# Antibody Fv variants against a cyanobacterial PIN domain protein

The target is a PIN domain-containing protein from Cyanophyceae, and the sequence here may be just one domain of it. The site is mostly helical, with a short charged loop and a mix of polar and hydrophobic side chains.

Target sequence: MIGLDTNVLVRYLTRDDEEQWRIVNDLISEATEAGETCFINNIVLCELIWVLRSRYKVSRSDLIDTLERLLRVSTFIFEDKLAVQRAVLQMKQGNADFSDYLIVELNQQQECTETVTFDAKLRGLEQIRSLS

Starting Fv: VH: QVQLVQSGAEVKKPGSSVKVSCKASGGTLNGYVVSWVRQAPGQGLEYLGYISTSYDKARYNQKFKGRVTITADKSTSTAYMELSSLRSEDTAVYYCARSGREEGGNNPMGYWGQGTMVTVSS VL: DVVMTQSPLSLPVTLGQPASISCRSSQSLEEVLGQQLLYWFQQRPGQSPRRLIYKASNRASGVPDRFSGSGSGTDFTLKISRVEAEDVGVYYCMQNLEFPDTFGQGTKLEIK

This is the structural model for those sequences.
Amino acid sequence: MIGLDTNVLVRYLTRDDEEQWRIVNDLISEATEAGETCFINNIVLCELIWVLRSRYKVSRSDLIDTLERLLRVSTFIFEDKLAVQRAVLQMKQGNADFSDYLIVELNQQQECTETVTFDAKLRGLEQIRSLS
Amino acid sequence: QVQLVQSGAEVKKPGSSVKVSCKASGGTLNGYVVSWVRQAPGQGLEYLGYISTSYDKARYNQKFKGRVTITADKSTSTAYMELSSLRSEDTAVYYCARSGREEGGNNPMGYWGQGTMVTVSS
Amino acid sequence: DVVMTQSPLSLPVTLGQPASISCRSSQSLEEVLGQQLLYWFQQRPGQSPRRLIYKASNRASGVPDRFSGSGSGTDFTLKISRVEAEDVGVYYCMQNLEFPDTFGQGTKLEIK
């Protein structure tokens, strides 16, 4: 199992640099043929979504679609796939960022009774205590 | 504007090798993919392989079974394709093509060389 | 290898009329962000190929706006809204989703 960095995923997804994209695509293809997996942690996913939104101006609906497509890549192993899936569902229903929803999901998995926040966009979610 | 200038036409005997050069002028090959494509007389385009110039990594179409070697010299901005164990079926025009940058990306085969005719005859 | 199939292989067109070329792939060319890794090239008689369209629908620099590409998944189309004499040549589709990159057979466009 090999771990993927954010920049590797950016090249794989955007394909804005054919040279780096071919290197990454060959790596993933070779791993698939060898029965090996690629690991993606929560930090990488949050950074990836931020980069795609801020630098590549990817729309919210396209960010959701990207996350759903990533979750279907059989070679990819996620640190917490269920938490990511639930965060994506929350993105479809609310206006907060992916990372905010993932924080809430990860806190709930640690049996936190609530997540405390100043972010008004999380207001109204179950188990949220808004300070604003 | 980058131009790709290829070496001149060659006449070769079966069993020999040919090495075709592709030099960037008014630009560079560094940081780009250089692909090699051939076209037999009256036929379509056939992909040979590529080289990633920054990482010095080449990949070859298995149809050629190790007969093709693709290299690049960064200092001269020149790519090379060598085809060994030549057969009459290798008679074709050989093209180099460099990836090209558009707004938002570096896409395949944006600039093409003029082509190099390689004739294999006994 | 991904098989690329063009139709028609020969396309006689009256000057000033539209032309349409189909390209079909043996598997989807859609990558994870939904981009279509399909490219169109034009080869005029006696010349090197020229890239017309990248990622299915984007015109390369210097390509006239009478050329347009469309399609997704396995079905793609190149259209010329009004054929001009300089458009005579062979048109190829190509994919680079799966190595090796592969081309269609070519479509020869002629003025009738």

HC and LC mark the binder's heavy and light chains, and residues without either label belong to the target. Numbering runs sequentially along each chain, with no antibody scheme. All structures and effects are computational, so each verdict comes from a prediction and none from an assay. Each variant is built on, and compared with, the best design so far, called the working design.

## The charged loop and its flanking helices

HC N106E is predicted to be binding-neutral, and it isn't kept. In CDR-H3, the asparagine makes backbone-to-backbone hydrogen bonds with D16 and E18. Glutamate still bonds to both backbones, but it brings negative charge close to D17 and E18, and the HC R101 salt bridge to D17 disappears. Reliance on main-chain bonding may explain the tolerance.

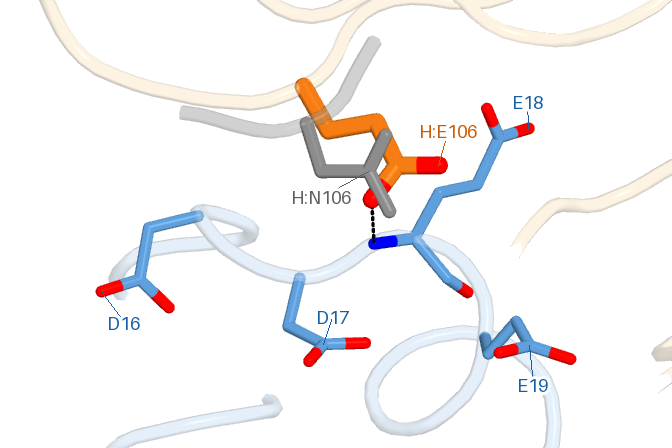
HC N106E near D16, D17, E18 and E19, with the old side chain gray, the new one orange and target residues blue. Each close-up shows one of several predicted models, with close polar atoms joined by dashes; the discussion ignores those that don't recur across predictions.

Predicted binding after HC G31H/LC V32Y is about the same, so neither swap is kept. HC position 31 only grazes E19 either way. In CDR-L1, valine rests against Y12, L13, R69 and L70, while tyrosine holds only the first two. Neighboring LC L33 picks up L52, which may compensate.

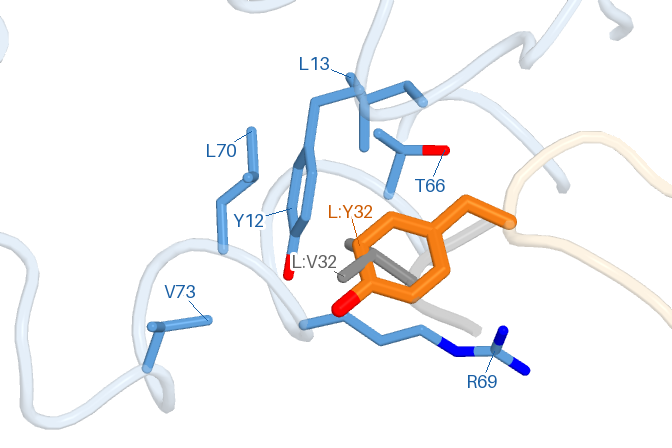
LC V32Y with Y12, L13, R69 and L70.

The binder is changed by HC V33L, and what follows for modelled binding is impairment. This CDR-H1 valine nestles against E18, E19 and R22. Leucine may be too long for that space, but the complex can't be placed reliably, so there are no new contacts to check the idea against. Valine stays.

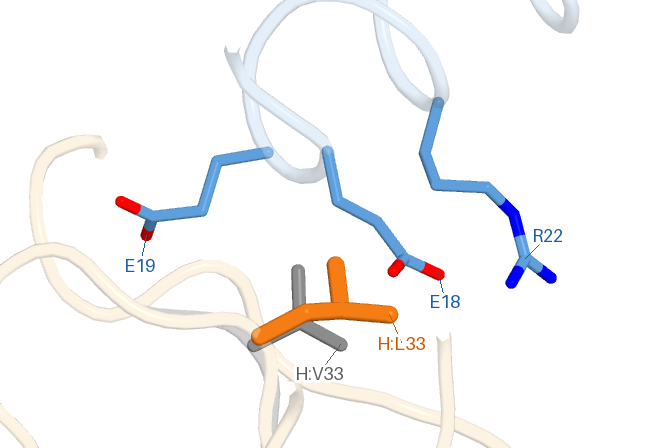
HC V33L with E18, E19 and R22.

## CDR-L1 and the target's aromatic residues

Honestly, the LC E31Y mutant looks like a large improvement in predicted binding. Glutamate lies against R15 and bonds to R69 through its backbone. Tyrosine keeps the R15 contact, packs against W21, and hydrogen-bonds to both W21 and the Y12 backbone.

A ring with a polar tip probably suits this spot because it can cover aromatic surface while satisfying nearby polar groups. Elsewhere, LC N96 gains bonds to R15 and E18, while CDR-H2 loses some contact with E19 and I23. This becomes the working design.

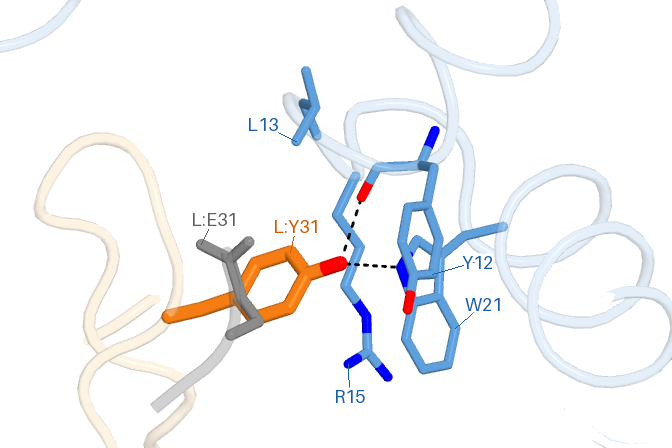
LC E31Y with Y12, L13, R15 and W21.

Predicted affinity for the LC V32F variant goes up. With tyrosine now next door, the valine reaches only L13, whereas phenylalanine spans Y12, L13, R69 and L70. The larger nonpolar ring seems to fill this largely hydrophobic patch better. The CDR-H2 contacts with E19 and I23 also return, and the swap is carried forward.

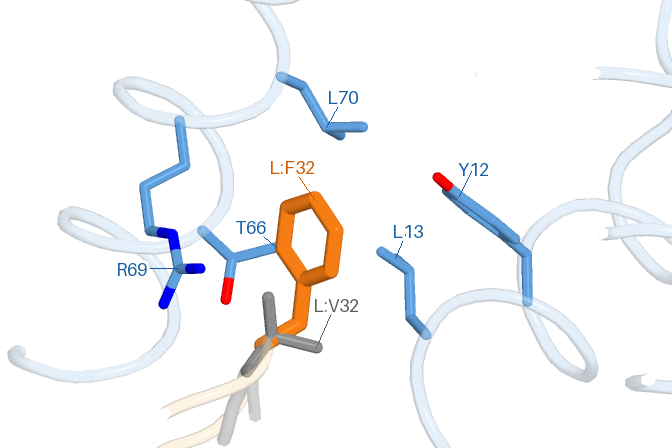
LC V32F with Y12, L13, R69 and L70.

## CDR-H2 and CDR-L3 along the central helix

For mutant HC S52A/LC N96S, computed target binding is enhanced. In CDR-H2, alanine gives up serine's hydrogen bond to E19 but stays against that residue and adds hydrophobic I23. In CDR-L3, serine keeps asparagine's bonds to R15 and adds one to R22, so a small hydroxyl may fit well between the two arginines. Both swaps join the working design, though neither can be credited alone.

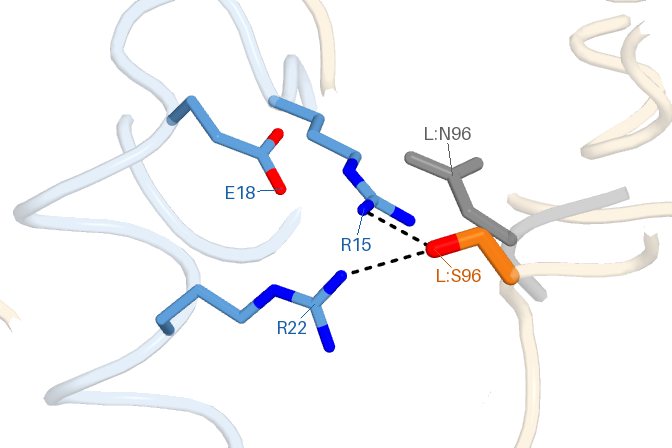
LC N96S with R15, E18 and R22.

HC G31A/LC L97P is neutral for predicted binding. HC position 31 still only brushes E19. LC L97 skims W21, and proline makes similarly faint contact with R15, W21 and N25. Both positions look peripheral, and neither swap is kept.

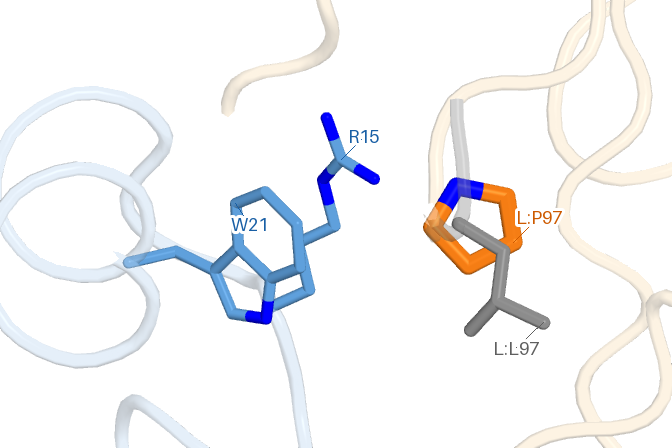
LC L97P with R15 and W21.

## CDR-L1, CDR-H1 and CDR-H3

Modelled binding after LC F32V is weaker. Going back to valine retains L13 and R69 but gives up Y12 and L70, and LC E30 no longer lies against R69. That agrees with the earlier comparison and suggests the ring's wider coverage matters. Phenylalanine stays.

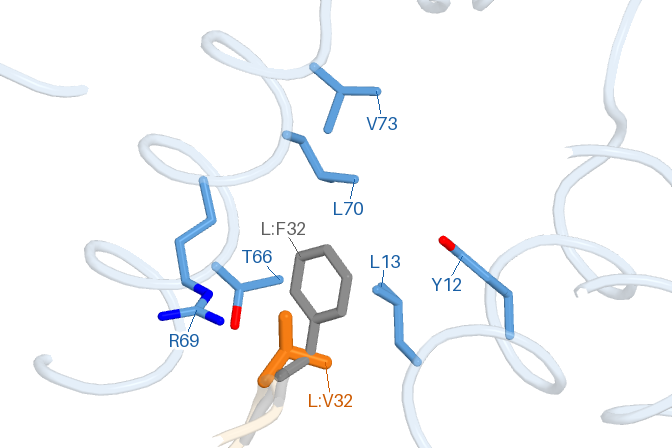
LC F32V with Y12, L13, R69 and L70.

The binder is changed by HC Y32H, with no net effect expected on binding. Tyrosine and histidine both sit at the fringe of E19, so there seems to be little interaction to lose or gain. The working design is unchanged.

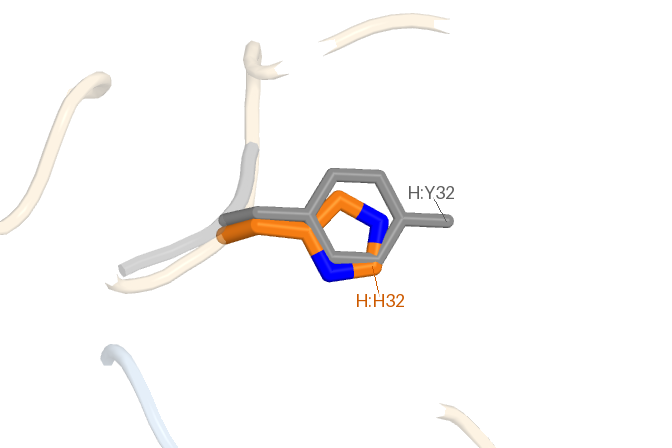
HC Y32H, with no target residue near enough to be drawn.

Honestly, the HC Y32N/HC N106L mutant looks like a wash in the prediction. Asparagine at HC position 32 hardly reaches E19. Leucine at HC position 106 keeps the backbone bond to D16 and the packing against E18, and adds a backbone bond to E18. Accepting a nonpolar side chain here again points to the main chain doing the work. Neither swap is kept.

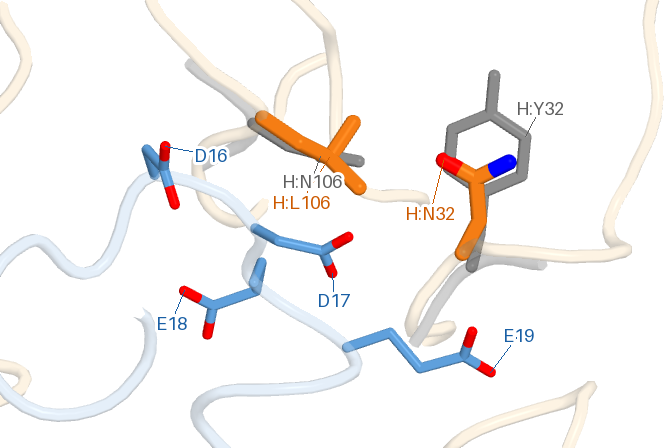
HC N106L and HC Y32N with D16, D17, E18 and E19.

Predicted affinity for the HC Y32N variant on its own stays about the same. Removing the ring leaves the same marginal contact with E19, which also argues against two large effects cancelling in the preceding pair. Tyrosine is retained.

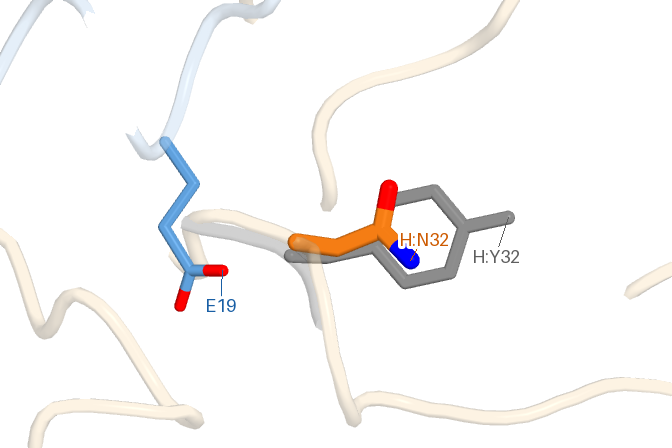
HC Y32N with E19.

## Around R15, E18 and R22

For mutant HC V33I/LC S96R, computed target binding is greatly diminished. Isoleucine touches E18, E19 and R22 just as valine does. Arginine gains a salt bridge to E18, but it loses serine's side-chain bonds to R15 and R22 and puts positive charge beside R22. CDR-H2 also loses contacts with Q20 and I23.

Repulsion and crowding at LC position 96 are plausible causes. However, leucine already fares poorly at HC position 33, so isoleucine may share the blame. Both swaps are dropped.

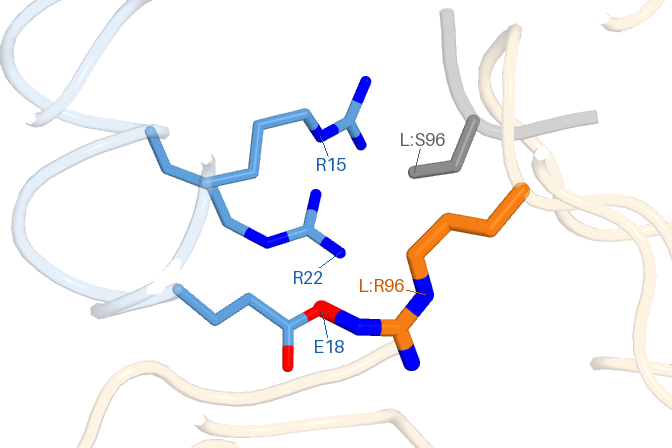
LC S96R with R15, E18 and R22.

HC N106E, now made on the current working design, is predicted to be binding-neutral. Glutamate preserves the D16 backbone bond and the E18 packing. Its charge sits near D17, and LC K55 loses its bond to the R15 backbone, while CDR-H2 gains contacts with E19 and Q20. The D16 bond survives every swap tried here, which may be why they rank alike. Asparagine stays.

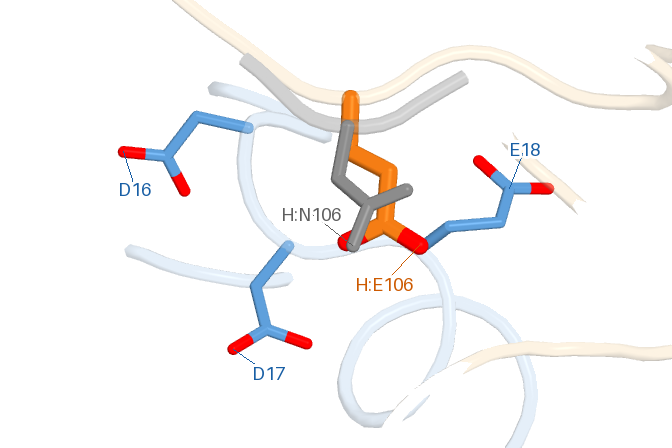
HC N106E with D16, D17 and E18.

Predicted binding after LC S96Y is weaker. Tyrosine packs against R15, E18 and R22 and hydrogen-bonds to the last two, so its own contacts don't readily explain the result. It does lose serine's side-chain bond to R15, and HC A52, HC R59 and HC S99 stop packing against I23, D26 and E18, respectively. Bulk here may nudge the heavy chain out of place. Serine is retained.

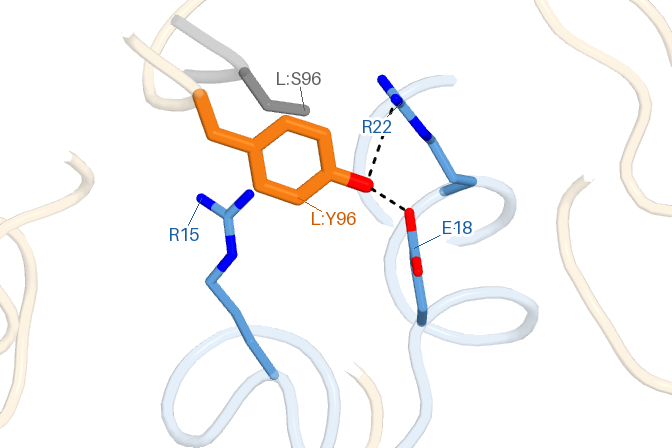
LC S96Y with R15, E18 and R22.

## The aromatic residues of CDR-H2 and CDR-L3

The binder is changed by HC Y55W, and the model shows no net effect on binding. Tyrosine lies against E19 and I23 and hydrogen-bonds to Q20. Tryptophan packs against all three without that bond, and HC T53 gains a bond to E19. There appears to be room for a larger ring but no reward for it, and the swap isn't kept.

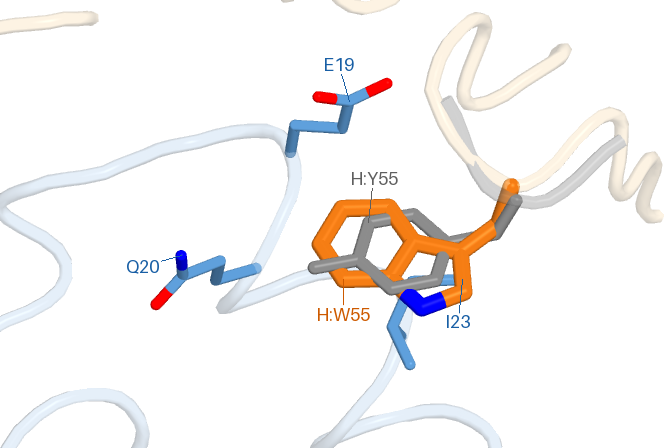
HC Y55W with E19, Q20 and I23.

Honestly, the LC F99H mutant looks like a wash for predicted binding. Phenylalanine only grazes R22, and histidine makes no consistent contact with the target. HC Y50 regains a hydrogen bond to D26 without evident benefit, so the working design stands.

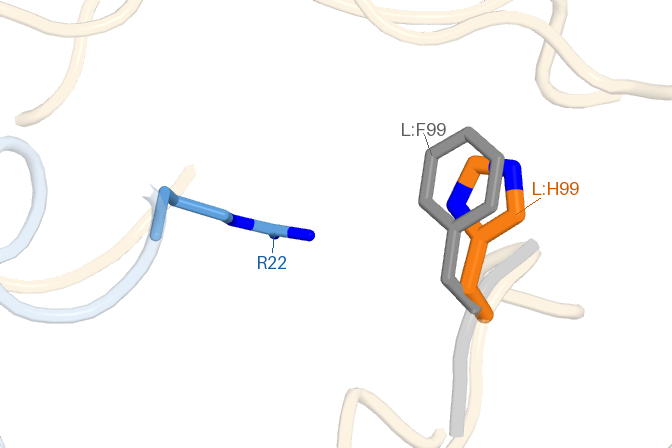
LC F99H with R22.

Predicted affinity for the HC Y55F variant stays about the same. Removing the hydroxyl costs the Q20 hydrogen bond, but the ring covers E19, Q20 and I23, and HC T53 again adds a bond to E19. Together with the tryptophan result, this suggests that ring packing is enough here. Tyrosine stays.

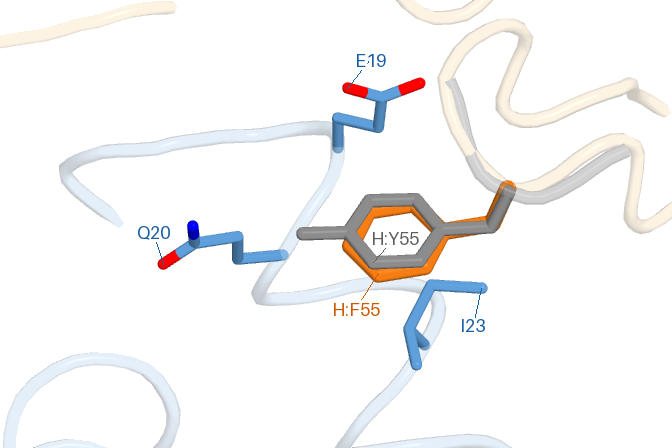
HC Y55F with E19, Q20 and I23.

## The interface as a whole

The best design of the series carries HC S52A/LC E31Y/LC V32F/LC N96S. Its predicted binding is far better than that of the starting Fv, and its interface is modelled with confidence.

Final Fv: VH: QVQLVQSGAEVKKPGSSVKVSCKASGGTLNGYVVSWVRQAPGQGLEYLGYIATSYDKARYNQKFKGRVTITADKSTSTAYMELSSLRSEDTAVYYCARSGREEGGNNPMGYWGQGTMVTVSS VL: DVVMTQSPLSLPVTLGQPASISCRSSQSLEYFLGQQLLYWFQQRPGQSPRRLIYKASNRASGVPDRFSGSGSGTDFTLKISRVEAEDVGVYYCMQSLEFPDTFGQGTKLEIK

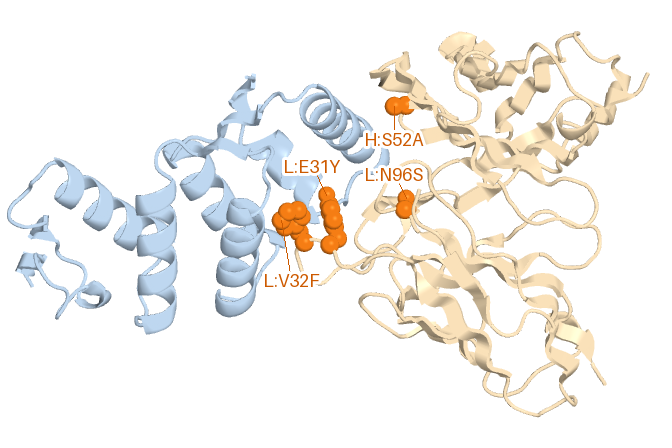
The whole final complex, with the target pale blue, the binder pale orange and side chains that differ from the start shown as orange spheres.

Against this target, the predictions most clearly favor two adjacent aromatics in CDR-L1. LC position 31 does best with tyrosine, which both packs and hydrogen-bonds at Y12 and W21. LC position 32 favors phenylalanine over valine for covering Y12, L13, R69 and L70. Tyrosine there shows no gain, though it is only tried in a pair on the starting Fv.

Near E18 and R22, the predictions favor small residues: valine at HC position 33 and serine at LC position 96, the latter arriving together with alanine at HC position 52. Avoid leucine at HC position 33 and tyrosine at LC position 96, and be wary of positive charge beside R22.

Any of the three aromatics tried serves at HC position 55, and HC position 106 seems to need mainly its backbone bond to D16. The modelled interface also has salt bridges from HC K57 and HC R59 to D26, LC D101 to R22, and LC E30 to R69, although no variant tests them directly. The swaps tried at HC positions 31 and 32 and LC positions 97 and 99 hardly reach the target and offer no predicted gain.